# Designing a minibinder against a bS18 acetyltransferase

The starting design was a helical minibinder of 74 residues, set against a mostly helical patch of [ribosomal protein bS18]-alanine N-acetyltransferase from Cellvibrionales.

Target: MHFRTMQSGDLDAVAEIESLVSPVPWPQTQFIDSIKNHHAKVLEYSSGVFGYAIYSIQLDQAELLNLAIEPKSQGSGWGRRLLRLVLEGLPAKVEKLFLDVRVSNFRAIRLYHSFRFEQIGEREGYYGTSNGTVRENALVMCCDISKLKPI

Starting design: MPLNPAEVAELEREIERFVAEALALSADEFQRRFDRLFDLATEGVDDLEIKMRLVGRLLAAERRYDDAQERRRP

Predicted complex (target, then binder):
């Protein structure tokens, strides 16, 4: 298993996973932008890329912009492992990690809760849905990295 | 297959019983009961407001359980 920087050659695999896991997938142009402007990482195994994370850092704060595991690898703890790798890779100066998550994404919310993320807000109608006229709220969550306990 | 209203009410009672008993459970018993109730709440309940309430109860219990386990380490 390799956790490595996302490259342009990964884009087809990443876009395929995104289309399977997101009701409104990021366009490929957003992944291209993230390779240039964010910290974009992939999880890779002998069978290829099976997960990715994208995050940004501003001073003492970071934001998790996207995190995904391909459907056939879900339920095996890879989401937890991927988030741990992201957190371990953050510079020591980073004190807080923020994210937005669909209110209906209960498995992701549970994952974030297990890393001591707390809901700090809610954004009404933040997310589109596959029904183009229906919107979904986001929970805004924050982790105080200094309070995480090693396992 | 969504749970009917009587089944949802029973799930709510099961969750409250679990929450009341949780700190006394072994780690394996906690995980098994938690996972079953979490799956029932997320997959079996149609009403988003009810889902959010039930999931919130379960997550709060998990955090309390985890905190109690850490206090046992010293």
């Amino acid at each position: 298993m390799h956790f490595r920087t996302m490259q342009s050659g990964d884009l087809d695999a990443v876009a395929e996973i995104e289309s399977l896991v997101s009701p409104v997938p990021w366009p490929q142009t957003q992944f291209i932008d993230s390779i240039k402007n964010h910290h974009a990482k992939v999880l890779e195994y002998s069978s290829g890329v099976f997960g990715y994370a994208i995050y940004s850092i501003q001073l003492d704060q970071a934001e998790l912009l996207n995190l995904a595991i391909e459907p056939k690898s879900q339920g095996s703890g890879w989401g937890r492992r991927l988030l741990r790798l992201v957190l371990e890779g953050l510079p020591a100066k980073v004190e807080k990690l923020f994210l937005d998550v669909r209110v209906s994404n209960f498995r992701a919310i549970r994952l974030y809760h297990s890393f001591r993320f707390e809901q700090i807000g809610e954004r009404e109608g933040y997310y589109g849905t596959s029904n183009g006229t229906v919107r979904e709220n986001a929970l805004v969550m924050c982790c105080d990295i200094s309070k995480l306990k090693p396992i | 297959m969504p749970l009917n209203p009587a089944e949802v009410a029973e799930l709510e009672r099961e969750i409250e019983r679990f929450v009341a008993e949780a700190l006394a459970l072994s780690a394996d018993e906690f995980q098994r009961r938690f996972d079953r109730l979490f799956d029932l709440a997320t997959e079996g309940v149609d009403d988003l407001e009810i889902k959010m309430r039930l999931v919130g109860r379960l997550l709060a219990a998990e955090r309390r359980y985890d905190d109690a386990q850490e206090r046992r380490r010293p």

Binder helices 2 and 3 formed the interface. Their residues Phe38, Thr42, Leu48, Lys51, Met52 and Val55 surrounded the target's Phe106. Acidic binder side chains paired with the target's Arg107, Arg110, Arg116 and Lys149, while binder Arg63 reached target His113, Phe117 and Glu118.

All structures and binding effects described here were computed, not measured. Each variant was made from, and compared with, the best design so far, called the template.

## E43L

With E43L, predicted affinity was about the same. Binder Glu43 had formed a salt bridge with target Arg107, whereas leucine made no steady contact. The bridge seemed dispensable, perhaps because binder Asp39 also paired with that arginine. The change was not kept.

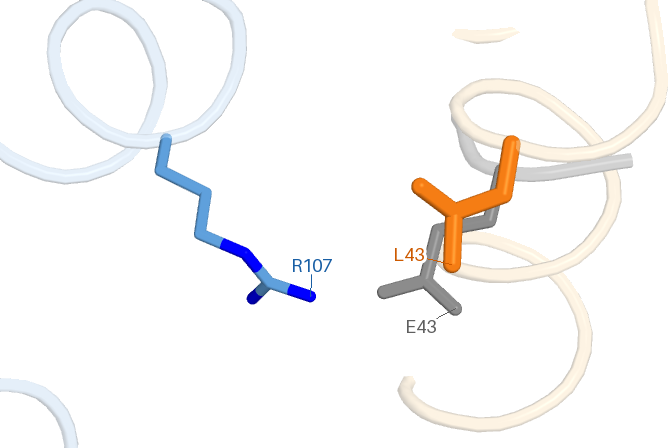
E43L beside target Arg107, with the old side chain gray, the new one orange and target residues blue. Throughout, dashed lines are the polar contacts of just the one model drawn; the text goes by what most predictions agree on, which may be fewer bonds.

## F34E, V55F and L59A

Together, F34E, V55F and L59A lowered predicted affinity. In the template, binder Phe34 lay against target Arg110, Val55 against Phe106, and Leu59 against Arg110 and His113. The variant could not be placed reliably, so its contacts were unknown. Altering charge and size across this nonpolar surface may have spoiled the fit.

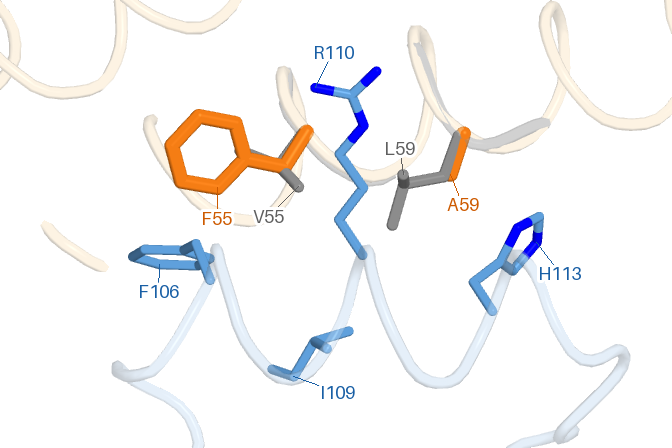
L59A and V55F laid onto the earlier design's pose, with target Phe106, Ile109, Arg110 and His113.

## D35K, R63L and E70I

The variant carrying D35K, R63L and E70I had lower predicted affinity. The original binder residues had formed salt bridges with target Arg110, Glu118 and Lys149, respectively, and none of the replacements could supply the same charge. No dependable binding arrangement emerged, and no single change could be blamed.

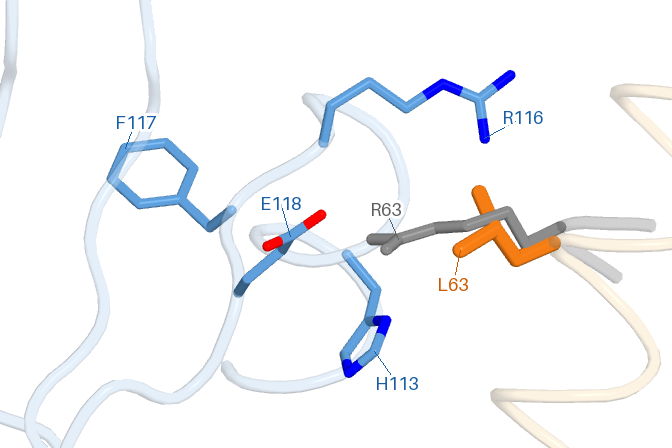
R63L with target His113, Arg116, Phe117 and Glu118.

## M52K

Predicted affinity rose with M52K, which entered the template. On binder helix 3, methionine and lysine both rested against target Phe106, so the contacts did not explain the gain. Lysine's hydrocarbon stem can cover a ring while its tip stays hydrated, which may have suited this position.

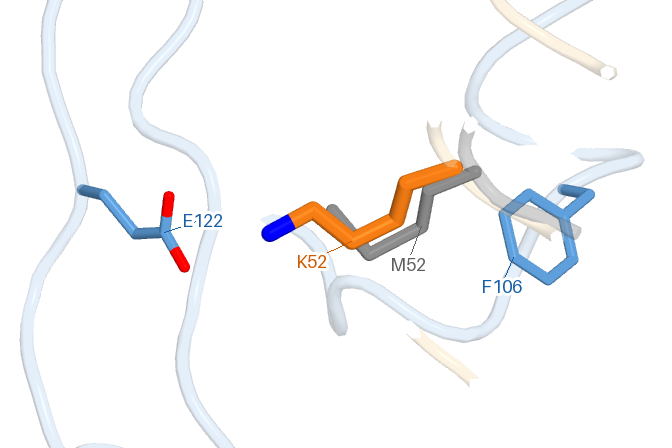
M52K with target Phe106 and Glu122.

## E62D

E62D gave higher predicted affinity and was carried forward. The shorter binder acid lost its salt bridge to target Arg110 and only grazed His113. Binder Leu59 gained a backbone hydrogen bond with target His113, while binder Arg63 lost one to the backbone of target Phe117. These exchanges suggested a small shift in seating but offered no clear cause for the gain.

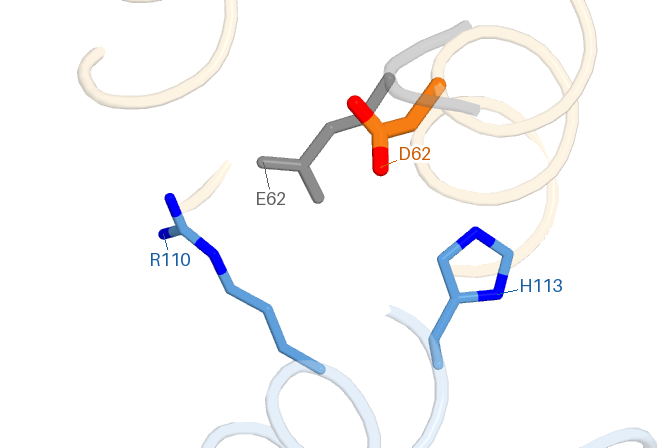
E62D with target Arg110 and His113.

## F34A and L48F

Combining F34A and L48F raised predicted affinity, and both joined the template. Binder Leu48 had touched target Ser104 and Phe106, and the larger phenylalanine also reached Val103, plausibly burying more nonpolar surface. Binder Ala34 kept little of the old ring's contact with target Arg110. That arginine now paired with binder Asp62, while the Leu59 hydrogen bond disappeared. The credit could not be divided between the changes.

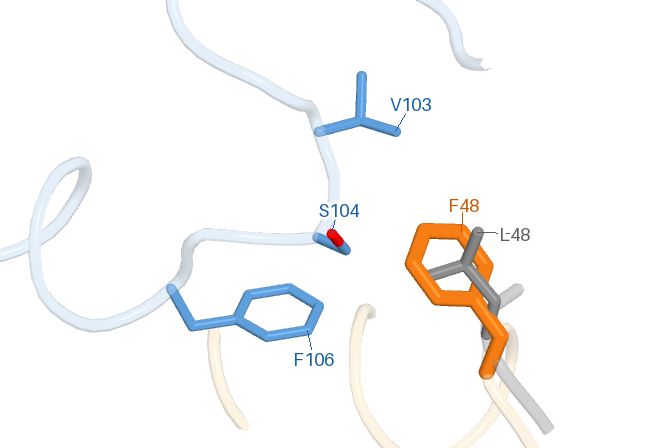
L48F with target Val103, Ser104 and Phe106.

## N4T, E43K and K52Q

Predicted affinity fell with N4T, E43K and K52Q. Binder loop position 4 had no steady target contact in either form, and Gln52 touched target Phe106 more faintly than lysine had. Binder Lys43 replaced a salt bridge with a positive charge beside target Arg107. Since leucine had been tolerated there, repulsion was a likelier cause than the missing bridge.

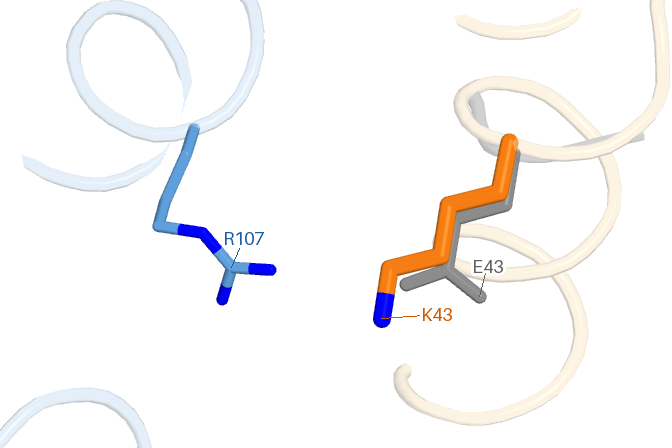
E43K beside target Arg107.

## I50D, K52Q and D62E

With I50D, K52Q and D62E, predicted affinity was higher, and this variant became the template. Binder position 50 stayed clear of the target, Gln52 lay against target Phe106 as lysine had, and the restored Glu62 kept the bridge to target Arg110. The contacts left the gain unexplained. K52Q had now appeared in both a loss and a gain, and position 62 had moved in both directions in improved variants, so neither result established a preference.

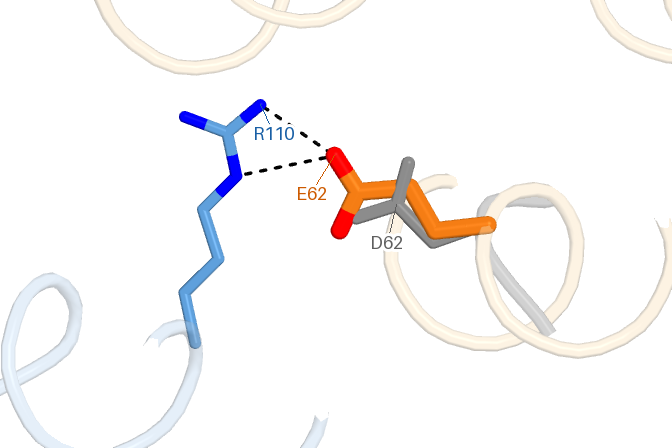
D62E beside target Arg110.

## R63D and E70W

R63D with E70W made predicted affinity far lower. Binder Arg63 had hydrogen-bonded to target His113 and to the backbone of His113 and Phe117, leaned on His113 and Arg116, and paired with Glu118. Aspartate retained only a hydrogen bond to His113. Binder Trp70 still touched target Lys149 but lacked the bridge that Glu70 made to Arg116 in this template. Losing so much polar pairing probably drove the decline.

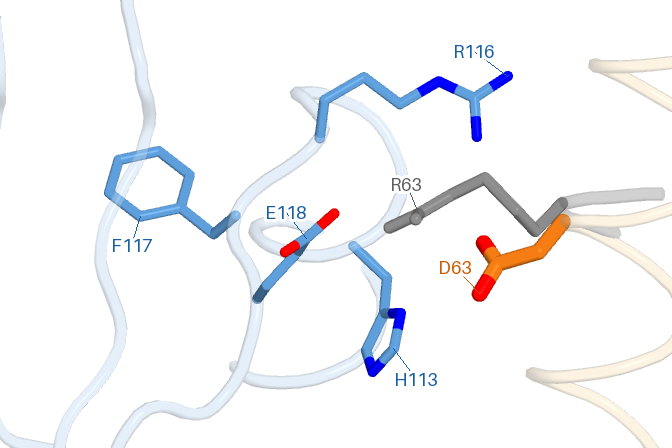
R63D with target His113, Arg116, Phe117 and Glu118.

## E70D

E70D left predicted affinity essentially unchanged and was not adopted. Binder Asp70 preserved the bridge to target Arg116 and the contact with Lys149, and also formed a bridge with that lysine. Either acid seemed to serve, and the extra pairing brought no evident benefit.

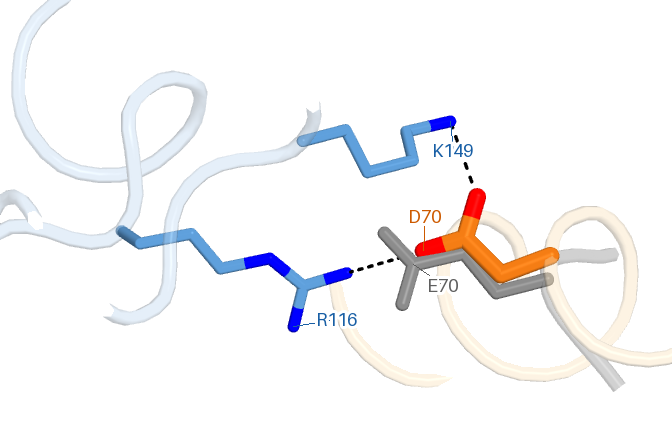
E70D with target Arg116 and Lys149.

## E43L

On the current template, E43L again made little difference to predicted affinity and was set aside. The binder's bridge to target Arg107 vanished, with no steady contact replacing it. Exposed salt bridges often contribute little because water competes for both charges, which may have applied here.

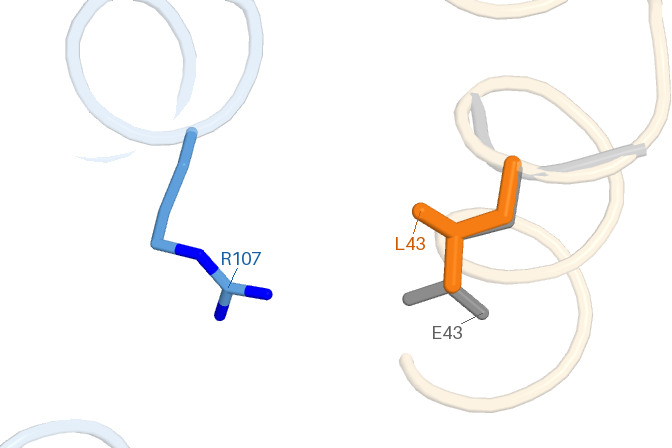
E43L beside target Arg107.

## Q31Y, R63I and D66N

A large drop in predicted affinity followed Q31Y, R63I and D66N. Binder positions 31 and 66 lost faint contacts with target Arg110 and Arg116, respectively. Binder Ile63 still lay against target His113 but could form neither arginine's hydrogen bonds nor its bridge to Glu118. New contacts from binder Thr42 to target Arg107 and binder Glu62 to target Arg110 did not compensate. Removing Arg63 was the likeliest cause, though it was not tested alone.

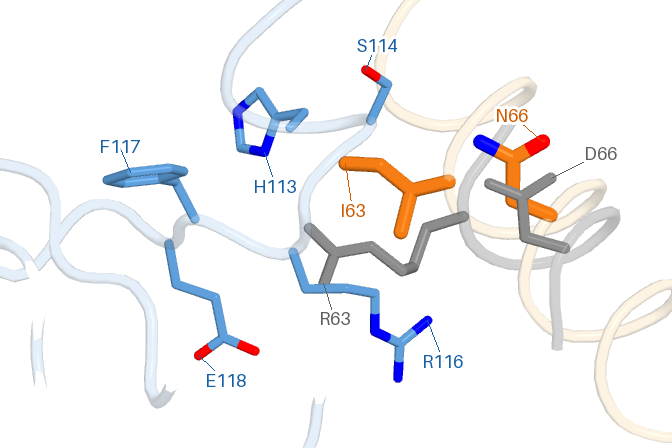
R63I and D66N with target His113, Ser114, Arg116, Phe117 and Glu118.

## Q31E, F48K and L59S

Predicted affinity was much lower with Q31E, F48K and L59S, and the variant's placement was too uncertain to assign contacts. Binder Gln31 had only brushed target Arg110, but Phe48 had covered target Val103, Ser104 and Phe106, and Leu59 had rested on Arg110 and His113. Making both nonpolar positions polar probably undermined the packing.

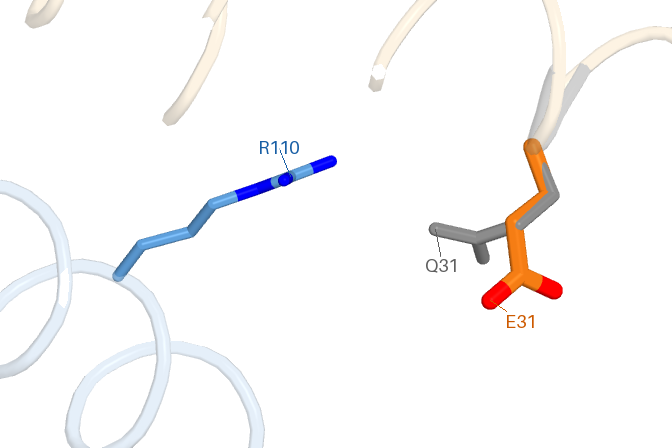
Q31E laid onto the earlier design's pose, beside target Arg110.

## V55L and E70Y

The pair V55L and E70Y lowered predicted affinity. Binder Leu55 still met target Phe106, but binder Thr42 lost contact with that ring, possibly through crowding. Binder Tyr70 touched target Lys149 without bridging to Arg116, which paired with binder Asp66 instead. Either the added bulk or the lost acid could have been responsible.

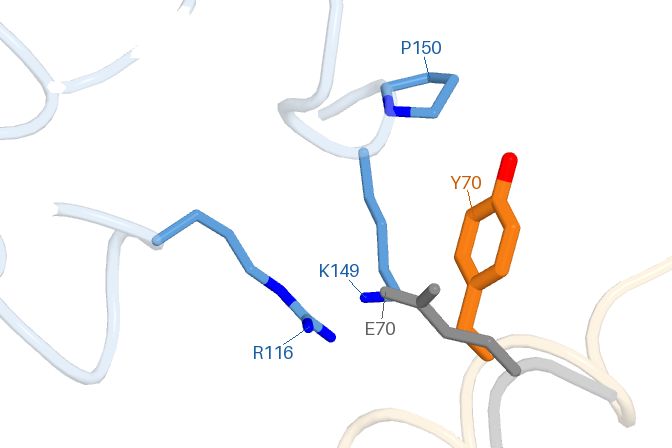
E70Y with target Arg116, Lys149 and Pro150.

## F48D

On its own, F48D gave lower predicted affinity. Aspartate kept no steady hold on target Val103, Ser104 or Phe106, and binder Gln52 also lost contact with Phe106. This isolated change supported a need for nonpolar bulk at binder position 48, which a short, strongly hydrated acid could not supply.

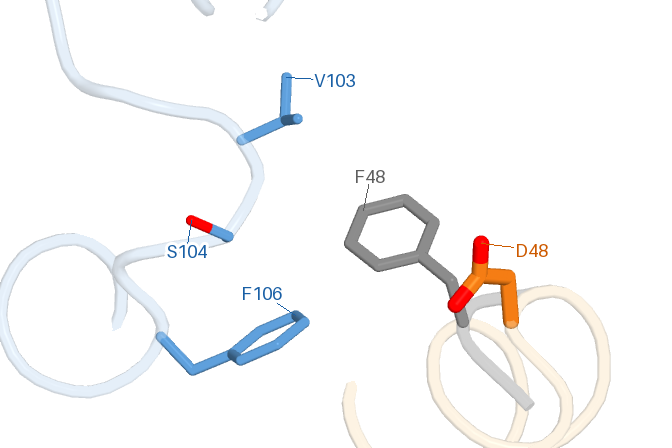
F48D with target Val103, Ser104 and Phe106.

## T42V

Predicted affinity held roughly steady with T42V, and the template stayed as it was. Valine, similar in shape to threonine, made the same contact with target Phe106, suggesting that the hydroxyl at binder position 42 mattered little. Farther away, binder Glu70 gained a bridge to target Lys149.

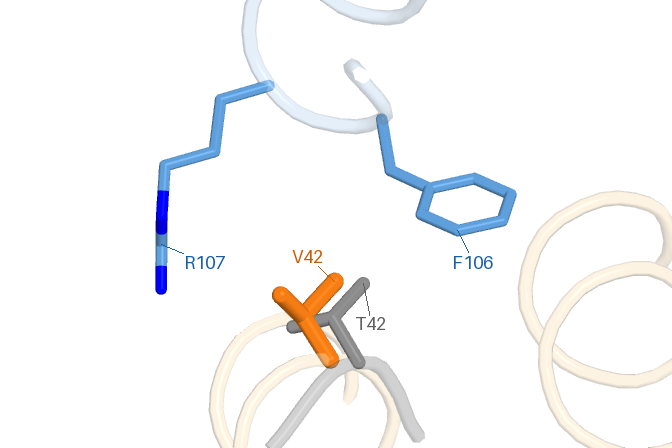
T42V with target Phe106 and Arg107.

## A34Q, D66E and R73E

For A34Q, D66E and R73E, predicted affinity was lower. Binder Gln34 only skimmed target Arg110, as alanine had. Binder Glu66 brushed target Ser114 as well as Arg116, and binder loop position 73 remained without a steady contact. These marginal differences did not account for the loss.

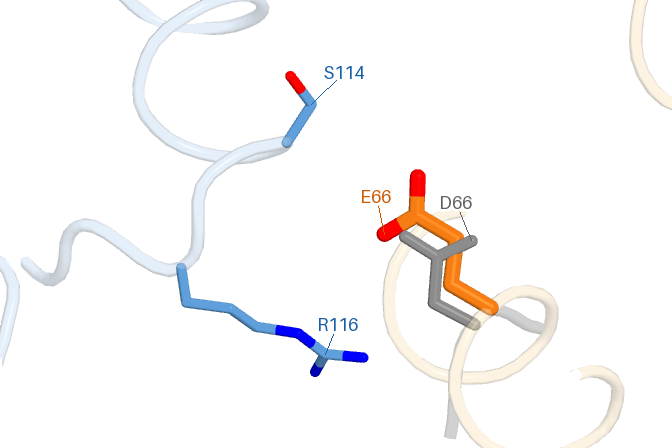
D66E with target Ser114 and Arg116.

## The final design

The best design overall was the template established by I50D, K52Q and D62E. It differed from the start by F34A, L48F, I50D and M52Q, with position 62 back to glutamate. Its predicted affinity was far higher than the starting design's, and its interface was modelled with confidence.

Final design: MPLNPAEVAELEREIERFVAEALALSADEFQRRADRLFDLATEGVDDFEDKQRLVGRLLAAERRYDDAQERRRP

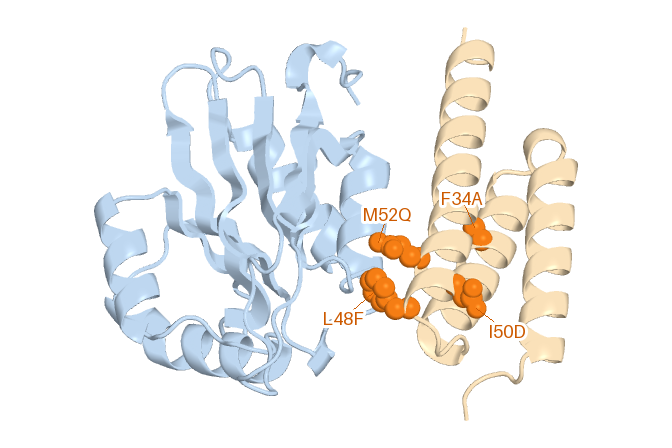
The final complex, with the target pale blue, the binder pale orange and side chains that differ from the start as orange spheres.

## What this target wants from a binder

The predictions favored close packing around target Phe106, supplied by binder Phe38, Thr42, Phe48, Lys51, Gln52 and Val55. The evidence was clearest for a large nonpolar residue at 48. Position 42 accepted threonine or valine, and 52 accommodated long polar side chains.

Along binder helix 3, the predictions favored Leu59 against target Arg110 and His113, and Arg63 for its reach to target His113, Phe117 and Glu118. Every variant replacing either fared worse, although always alongside other changes.

The target's basic residues were matched by binder acids: Asp35 and Glu62 at Arg110, Asp39 and Glu43 at Arg107, and Asp67 and Glu70 at Arg116. Glu43 was dispensable, either acid served at 70, and Asp35, Asp39 and Asp67 were never tested individually.

The predictions argued against aspartate at binder position 48 and, less directly, against lysine at 35, 43 or 48, small residues at 59, larger ones at 55, and giving up the charges at 63 and 70.